# Mutating a minibinder against a DUF86 protein

The target is a bacterial DUF86 domain-containing protein.

Target sequence: MRTDRLYLADITEAAEDIQRFIGTTTENEFVGHDMMKSAVLQKLMVIGEAASRISAELTARHPEIPWRDIAGFRNIAVHAYFSVDWRIVWATATKDVPALAEQILALQH

Starting binder sequence: SRHRIYRRWRQLLLAFASAAIRAMEENGPTEEDLRFLARILENLAGPGDDRLEEAVRSAGSREDLLERMAELYEELVEEFEEEEAAEEAQ

Predicted starting complex, target first:
Amino acid sequence: MRTDRLYLADITEAAEDIQRFIGTTTENEFVGHDMMKSAVLQKLMVIGEAASRISAELTARHPEIPWRDIAGFRNIAVHAYFSVDWRIVWATATKDVPALAEQILALQH
Amino acid sequence: SRHRIYRRWRQLLLAFASAAIRAMEENGPTEEDLRFLARILENLAGPGDDRLEEAVRSAGSREDLLERMAELYEELVEEFEEEEAAEEAQ
């Protein structure tokens, strides 16, 4: 049976991948970079799927993390919705994903 | 507050729902796009909310379903804005 620890690792790994994909890219470069935008969305879907599988016991102990909102990203269909405001995606990817990763790592101590 | 930092996760889900609604309004609703929107709305509404299921049961066409889902989207936005206002008033 997969444990919460494996799902938490999936989240931190996907967060590291997003950071690696973006690298030194600026916001303006990101919004014009179709392949990078798709790669970031795919990792957001991975984070959402992993979050959806975290046990209710762990999520109840950590209500400061918006588990249900994060889990909603398991539903993103990359090819259909390029009209989203990509600056919001950028802010999520560069600010909220790293903050989530720090909180996930702190859970293990 | 920490709630403000995490509001962006919900805001992005709402942005995807809005984008799907706009795309379907421009290009016509497809089954795939309606399913995507339904999954996002179900997640936003949370457990025990039956409004999406009622919309699906009641709709007479894809266009009618899209209209009902867009109404649910607006209701959810209003509810979230009320929640945020109540939290700030504390």

All structures and binding effects here come from a computational model rather than from measurement.

1. What does R8G do to the starting design? In the binder's first helix, R8 rests against target A91 and forms a salt bridge with target D96. Result: predicted affinity is higher, and this mutant becomes the incumbent. G8 only grazes target T92 and D96, and binder Y6 loses its hydrogen bond to target Q103. These losses do not explain the gain, though a long side chain may fit awkwardly here.

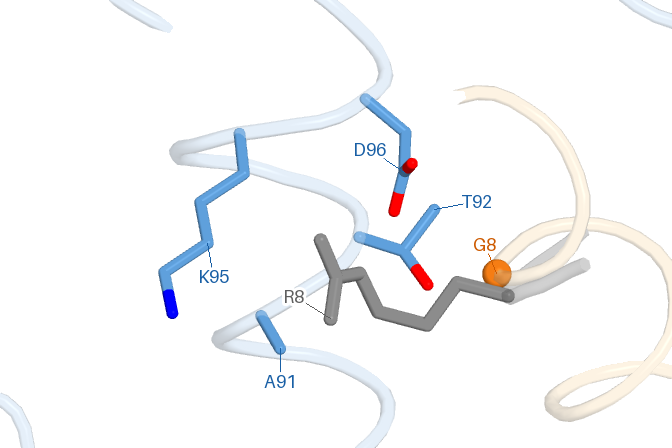
R8G beside target A91, T92 and D96, with the old side chain gray, the new one orange and target residues blue. Throughout, dashed lines are the polar contacts of just the one model drawn; a bond that most other predictions lack is treated as absent in the text.

2. How does W9Y fare? Binder W9 sits among target L44, I70, F73, T92, D96, V97 and L100. Result: the mutant scores far below the incumbent. The model cannot place it reliably. Tyrosine is smaller and more polar than tryptophan, and probably fills this mostly hydrophobic pocket poorly.

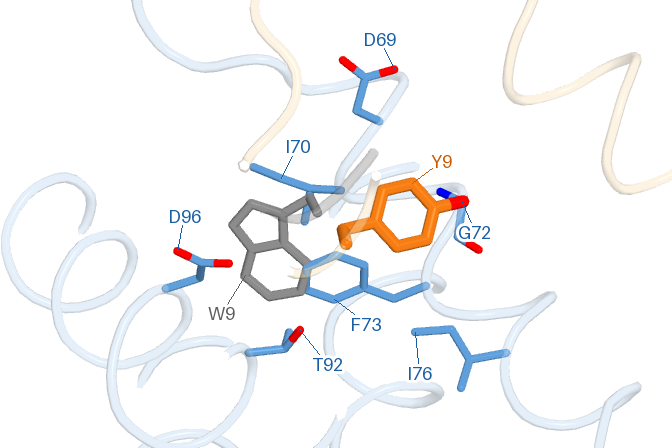
W9Y with nearby target residues, including I70, F73, T92 and D96.

3. What happens with L13W/N43S? Binder L13 lies against target D69, G72 and F73, while N43, in the second helix, touches G72 and hydrogen-bonds to target R68 and R74. Result: the modelled interface deteriorates sharply. No dependable binding arrangement emerges. Tryptophan may be too bulky or serine too short, but their effects cannot be separated.

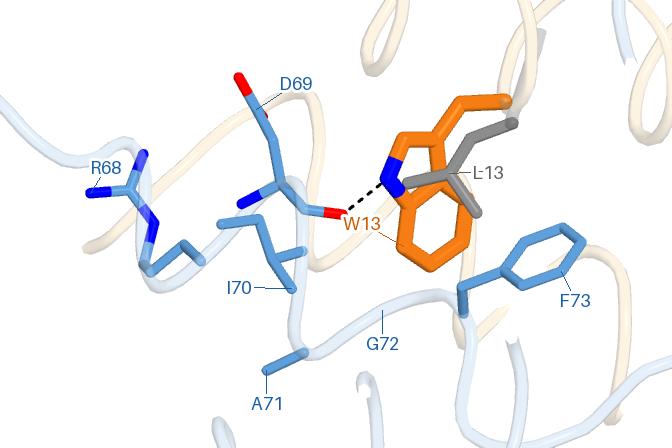
L13W, from the double mutant, alongside target residues R68 through F73.

4. What comes of A15E/A23D? On the binder's first helix, A15 just brushes target V84 and I88, and A23 has no consistent partner. Result: the pair is predicted to boost binding, and both mutations are kept. E15 lies against target V84, D85 and I88 and hydrogen-bonds to the D85 backbone, while D23 meets target F82. The longer side chains probably extend the interface, though this mutant cannot divide the credit between them.

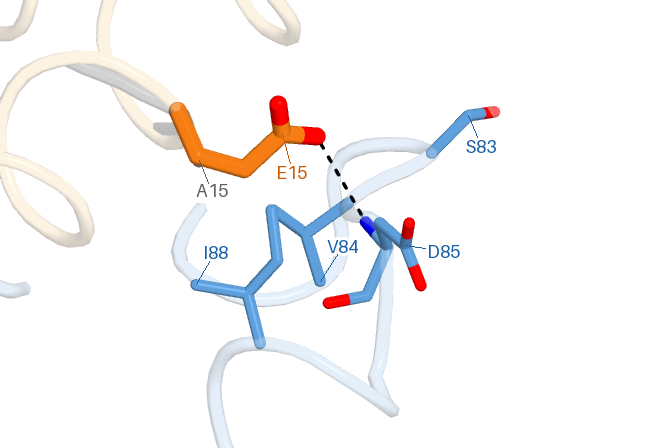
A15E next to target S83, V84, D85 and I88.

5. How does the model respond to Y6Q? In the incumbent, loop residue Y6 makes no lasting contact with the target. Result: the mutant scores above the incumbent and replaces it. Q6 touches target P66 and hydrogen-bonds to Q103, recovering contacts that tyrosine had in the starting design. A slim, flexible amide may reach these partners more easily than the ring.

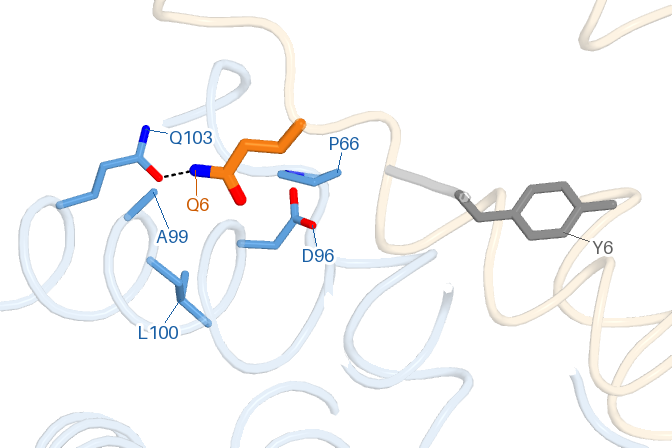
Y6Q near target P66 and Q103, with the old binder laid onto the new pose.

6. What is the effect of L13M? The binder's leucine contacts target D69, G72 and F73. Result: predicted affinity is lower, so L13 stays. Methionine keeps G72 and F73 but trades D69 for target I76, and binder N43 loses its hydrogen bond to target R74. Compact, branched leucine may seat this part of the binder better.

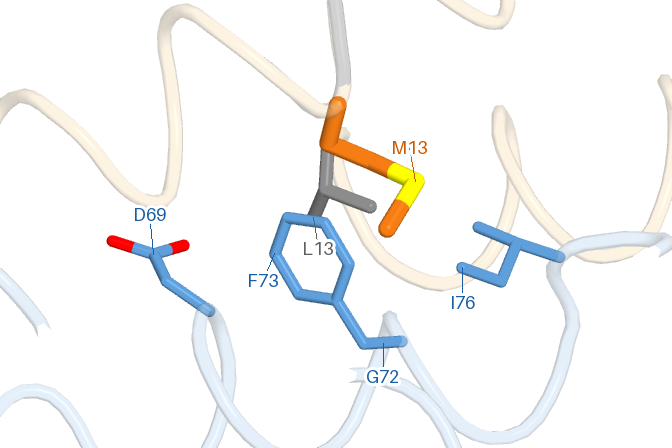
L13M among target D69, G72, F73 and I76.

7. Where does F36Q lead? F36, on the binder's second helix, leans on target I76. Result: by the model, this mutant is less likely to bind, and it is dropped. Glutamine contacts target A77 instead. A polar amide is presumably a poorer partner for isoleucine than a hydrophobic ring is.

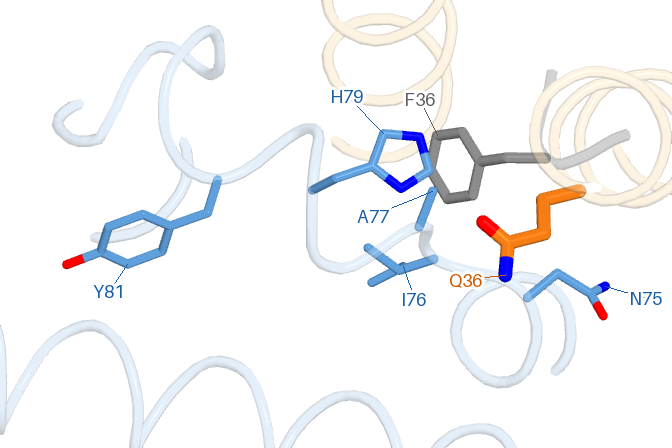
F36Q near target N75, I76, A77, H79 and Y81.

8. What about G46A? This glycine in a binder loop makes only glancing contact with target R68. Result: predicted affinity is essentially unchanged, and the incumbent stands. A46 has no steady partner, while the backbone of binder A45 gains a hydrogen bond to R68. The loop seems able to accommodate a methyl group.

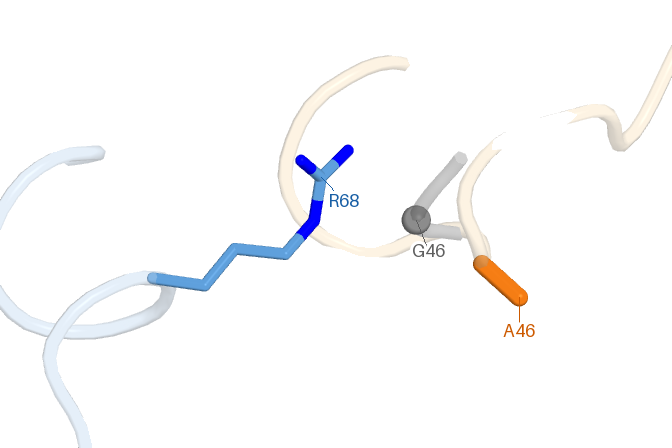
G46A shown with target R68.

9. How does G8K compare with the incumbent? Binder G8 sits just within reach of target T92 and D96. Result: it scores far below, and glycine is retained. Lysine rests against D96 without forming a salt bridge. Both arginine and lysine trail glycine, suggesting that long, positive side chains are unwelcome despite the acidic neighbour. Whether size or charge is responsible remains open.

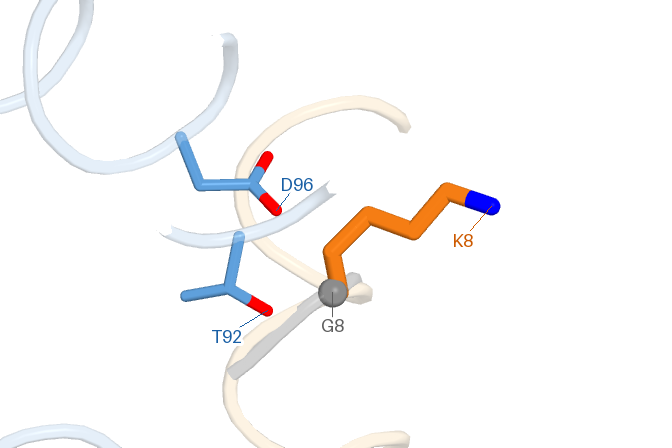
G8K beside target T92 and D96.

10. What follows from E15L? Binder E15 contacts target V84, D85 and I88, with a hydrogen bond to the D85 backbone. Result: the mutation is predicted to diminish binding greatly and is discarded. Leucine still touches D85 and I88 but loses V84 and the hydrogen bond. Glutamate's value probably lies in its carboxylate, which can accept a bond from a backbone NH as leucine's side chain cannot.

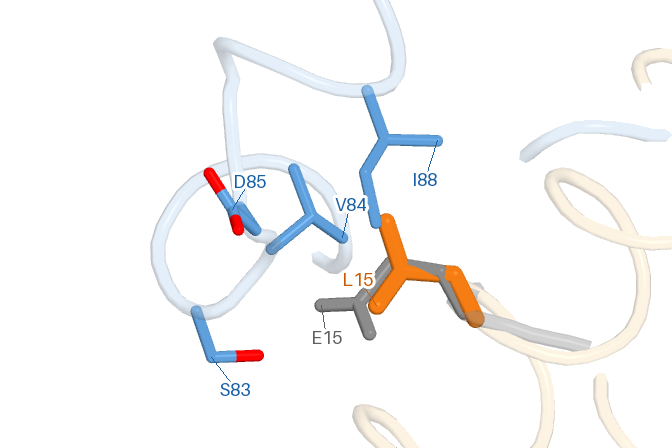
E15L with target S83, V84, D85 and I88.

11. What do W9Y/R10W do together? Binder W9 occupies the pocket around target I70 and F73, and R10 forms a salt bridge with target D69. Result: predicted affinity is much lower than the incumbent's. The model finds no convincing bound position. W9Y alone already had this effect, so the pair reveals little about R10W.

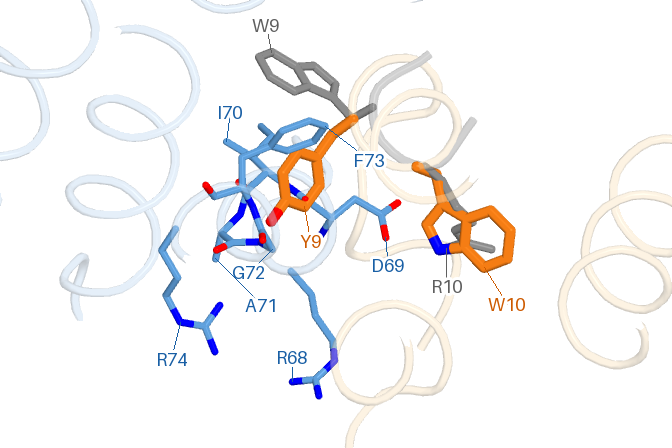
W9Y/R10W laid onto the earlier design's pose, beside target residues R68 through R74.

12. How does N43F play out? Binder N43 touches target G72 and hydrogen-bonds to R74 and the R68 backbone, while its own backbone also bonds to R68. Result: the modelled interface deteriorates severely, so asparagine remains. Phenylalanine lies against R68 and G72, but only the hydrogen bond from its backbone survives. Nonpolar contact apparently cannot replace the amide's bonds.

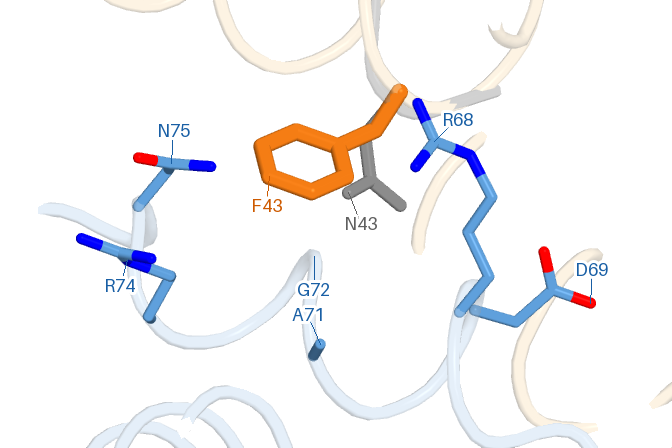
N43F with surrounding target residues, including R68, G72 and R74.

13. What does P47E bring? The proline, in a binder loop, rests on target R68. Result: the mutant scores about level with the incumbent and is not adopted. Glutamate only skims R68, and no salt bridge appears despite their opposite charges. The proline contact probably contributes little.

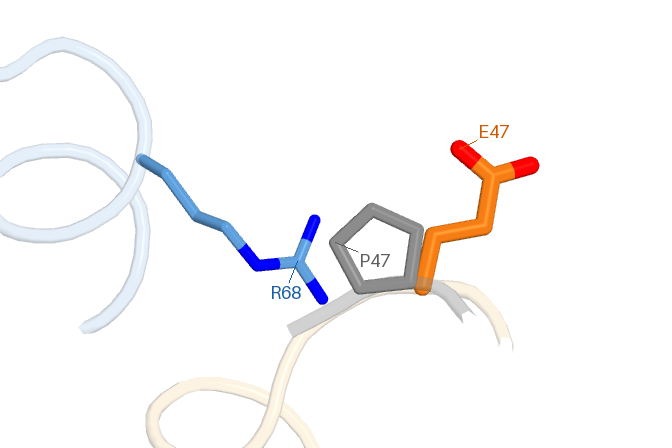
P47E next to target R68.

14. What happens with R39K? From the binder's second helix, R39 reaches target N75. Result: predicted binding hardly moves, and arginine stays. Lysine makes the same contact, suggesting that either long, basic side chain can serve here.

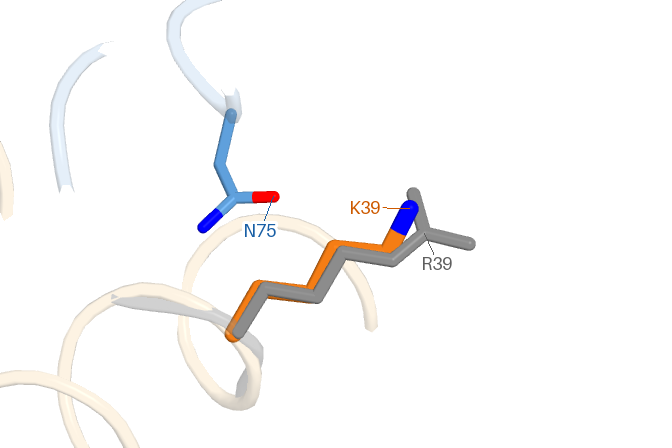
R39K alongside target N75.

15. How does R10G fare? In the binder's first helix, R10 lies against target D69 and pairs with its negative charge. Result: the model makes this mutant far less likely to bind, and it is rejected. Glycine scarcely reaches D69, and a new hydrogen bond from binder D33 to target H79 does not compensate. The lost salt bridge is a likely cause, although glycine may also loosen the helix.

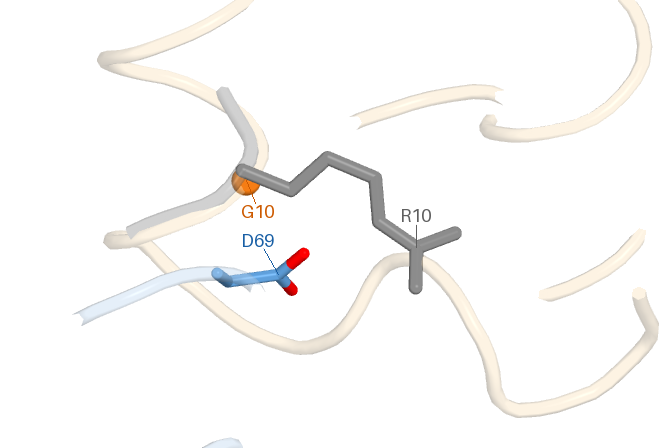
R10G beside target D69.

16. What is the effect of L12Q? Binder L12 nestles among target F73, I88, V89 and T92. Result: predicted affinity is lower, and leucine is kept. The binder shifts, with Q12 touching target F73, V84, D85 and I88 and hydrogen-bonding to the D85 backbone. Binder Q6 and R7 gain contacts, but W9 loses target L100, and E15 loses V84 and its own bond to D85. Glutamine may be leaving a hydrophobic patch for a polar partner, displacing E15.

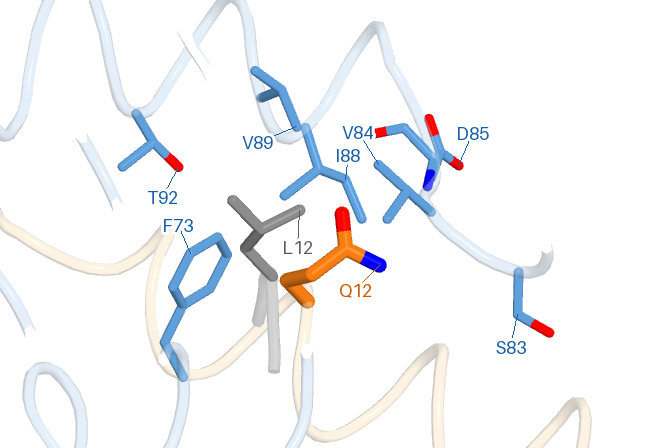
L12Q among target residues including F73, D85, I88, V89 and T92.

17. What comes of E15F/F36V? Binder E15 contacts target V84 and I88 and bonds to the D85 backbone, while F36 touches target I76. Result: the pair scores far below the incumbent. F15 retains only I88, V36 meets target A77, and binder N43 loses its bond to target R74. Other substitutions at each position lowered predicted affinity, so both may contribute.

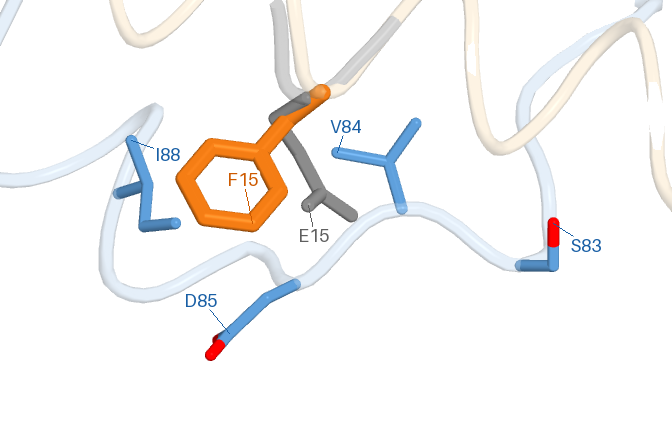
E15F, from the double mutant, near target S83, V84, D85 and I88.

18. What does E42Q do? E42, in the binder's second helix, lightly brushes target R68. Result: the modelled interface is about as good as before, so the incumbent holds. Q42 has no persistent contact, and the backbone of binder L44 gains a hydrogen bond to R68. The charge at this peripheral position seems to matter little.

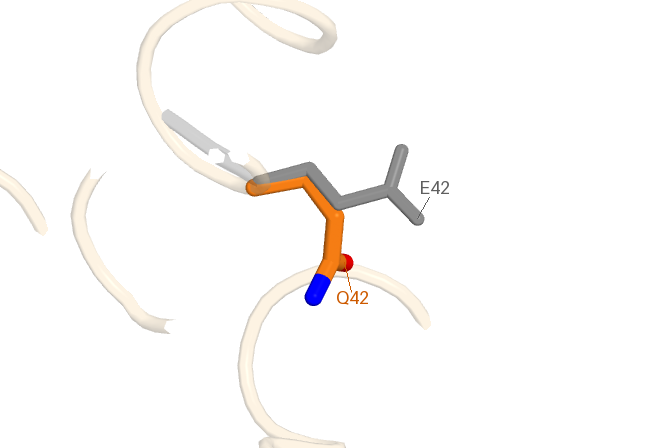
E42Q, with no target residue close enough to be drawn.

The best design overall is mutant 5, carrying Y6Q/R8G/A15E/A23D. Its predicted affinity is far higher than that of the starting design, and the model is confident in its interface.

Final binder sequence: SRHRIQRGWRQLLLEFASAAIRDMEENGPTEEDLRFLARILENLAGPGDDRLEEAVRSAGSREDLLERMAELYEELVEEFEEEEAAEEAQ

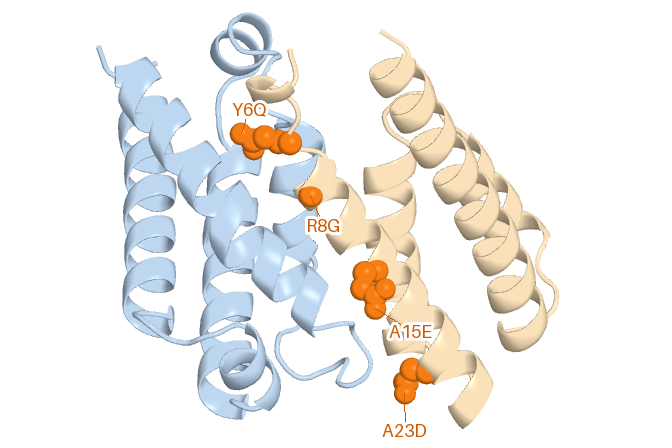
The whole final complex, with the target pale blue, the binder pale orange and the side chains that differ from the start as orange spheres.

What does this target want from a binder? The predictions favor a hydrophobic face on the first helix: large, aromatic W9 in the pocket around target I70, F73 and L100, with L12 against target I88 and V89 and L13 over target G72. Binder F16, never mutated, extends that face to target L41, I76 and V84, and F36 adds a ring against I76 from the second helix.

Around this core, the model prefers specific polar partners. Binder R10 pairs with target D69, E15 bonds to the backbone of target D85, N43 bonds to target R68 and R74, and Q6 reaches target Q103. Glycine is the best residue tried at binder position 8, while positions 39, 42, 46 and 47 each tolerate the one substitution tested.

The predictions argue against long, basic side chains at binder position 8, tyrosine at 9, glycine at 10 and methionine at 13. They also discourage putting glutamine in place of hydrophobic L12 or F36, and trading the hydrogen bonds of E15 or N43 for nonpolar bulk.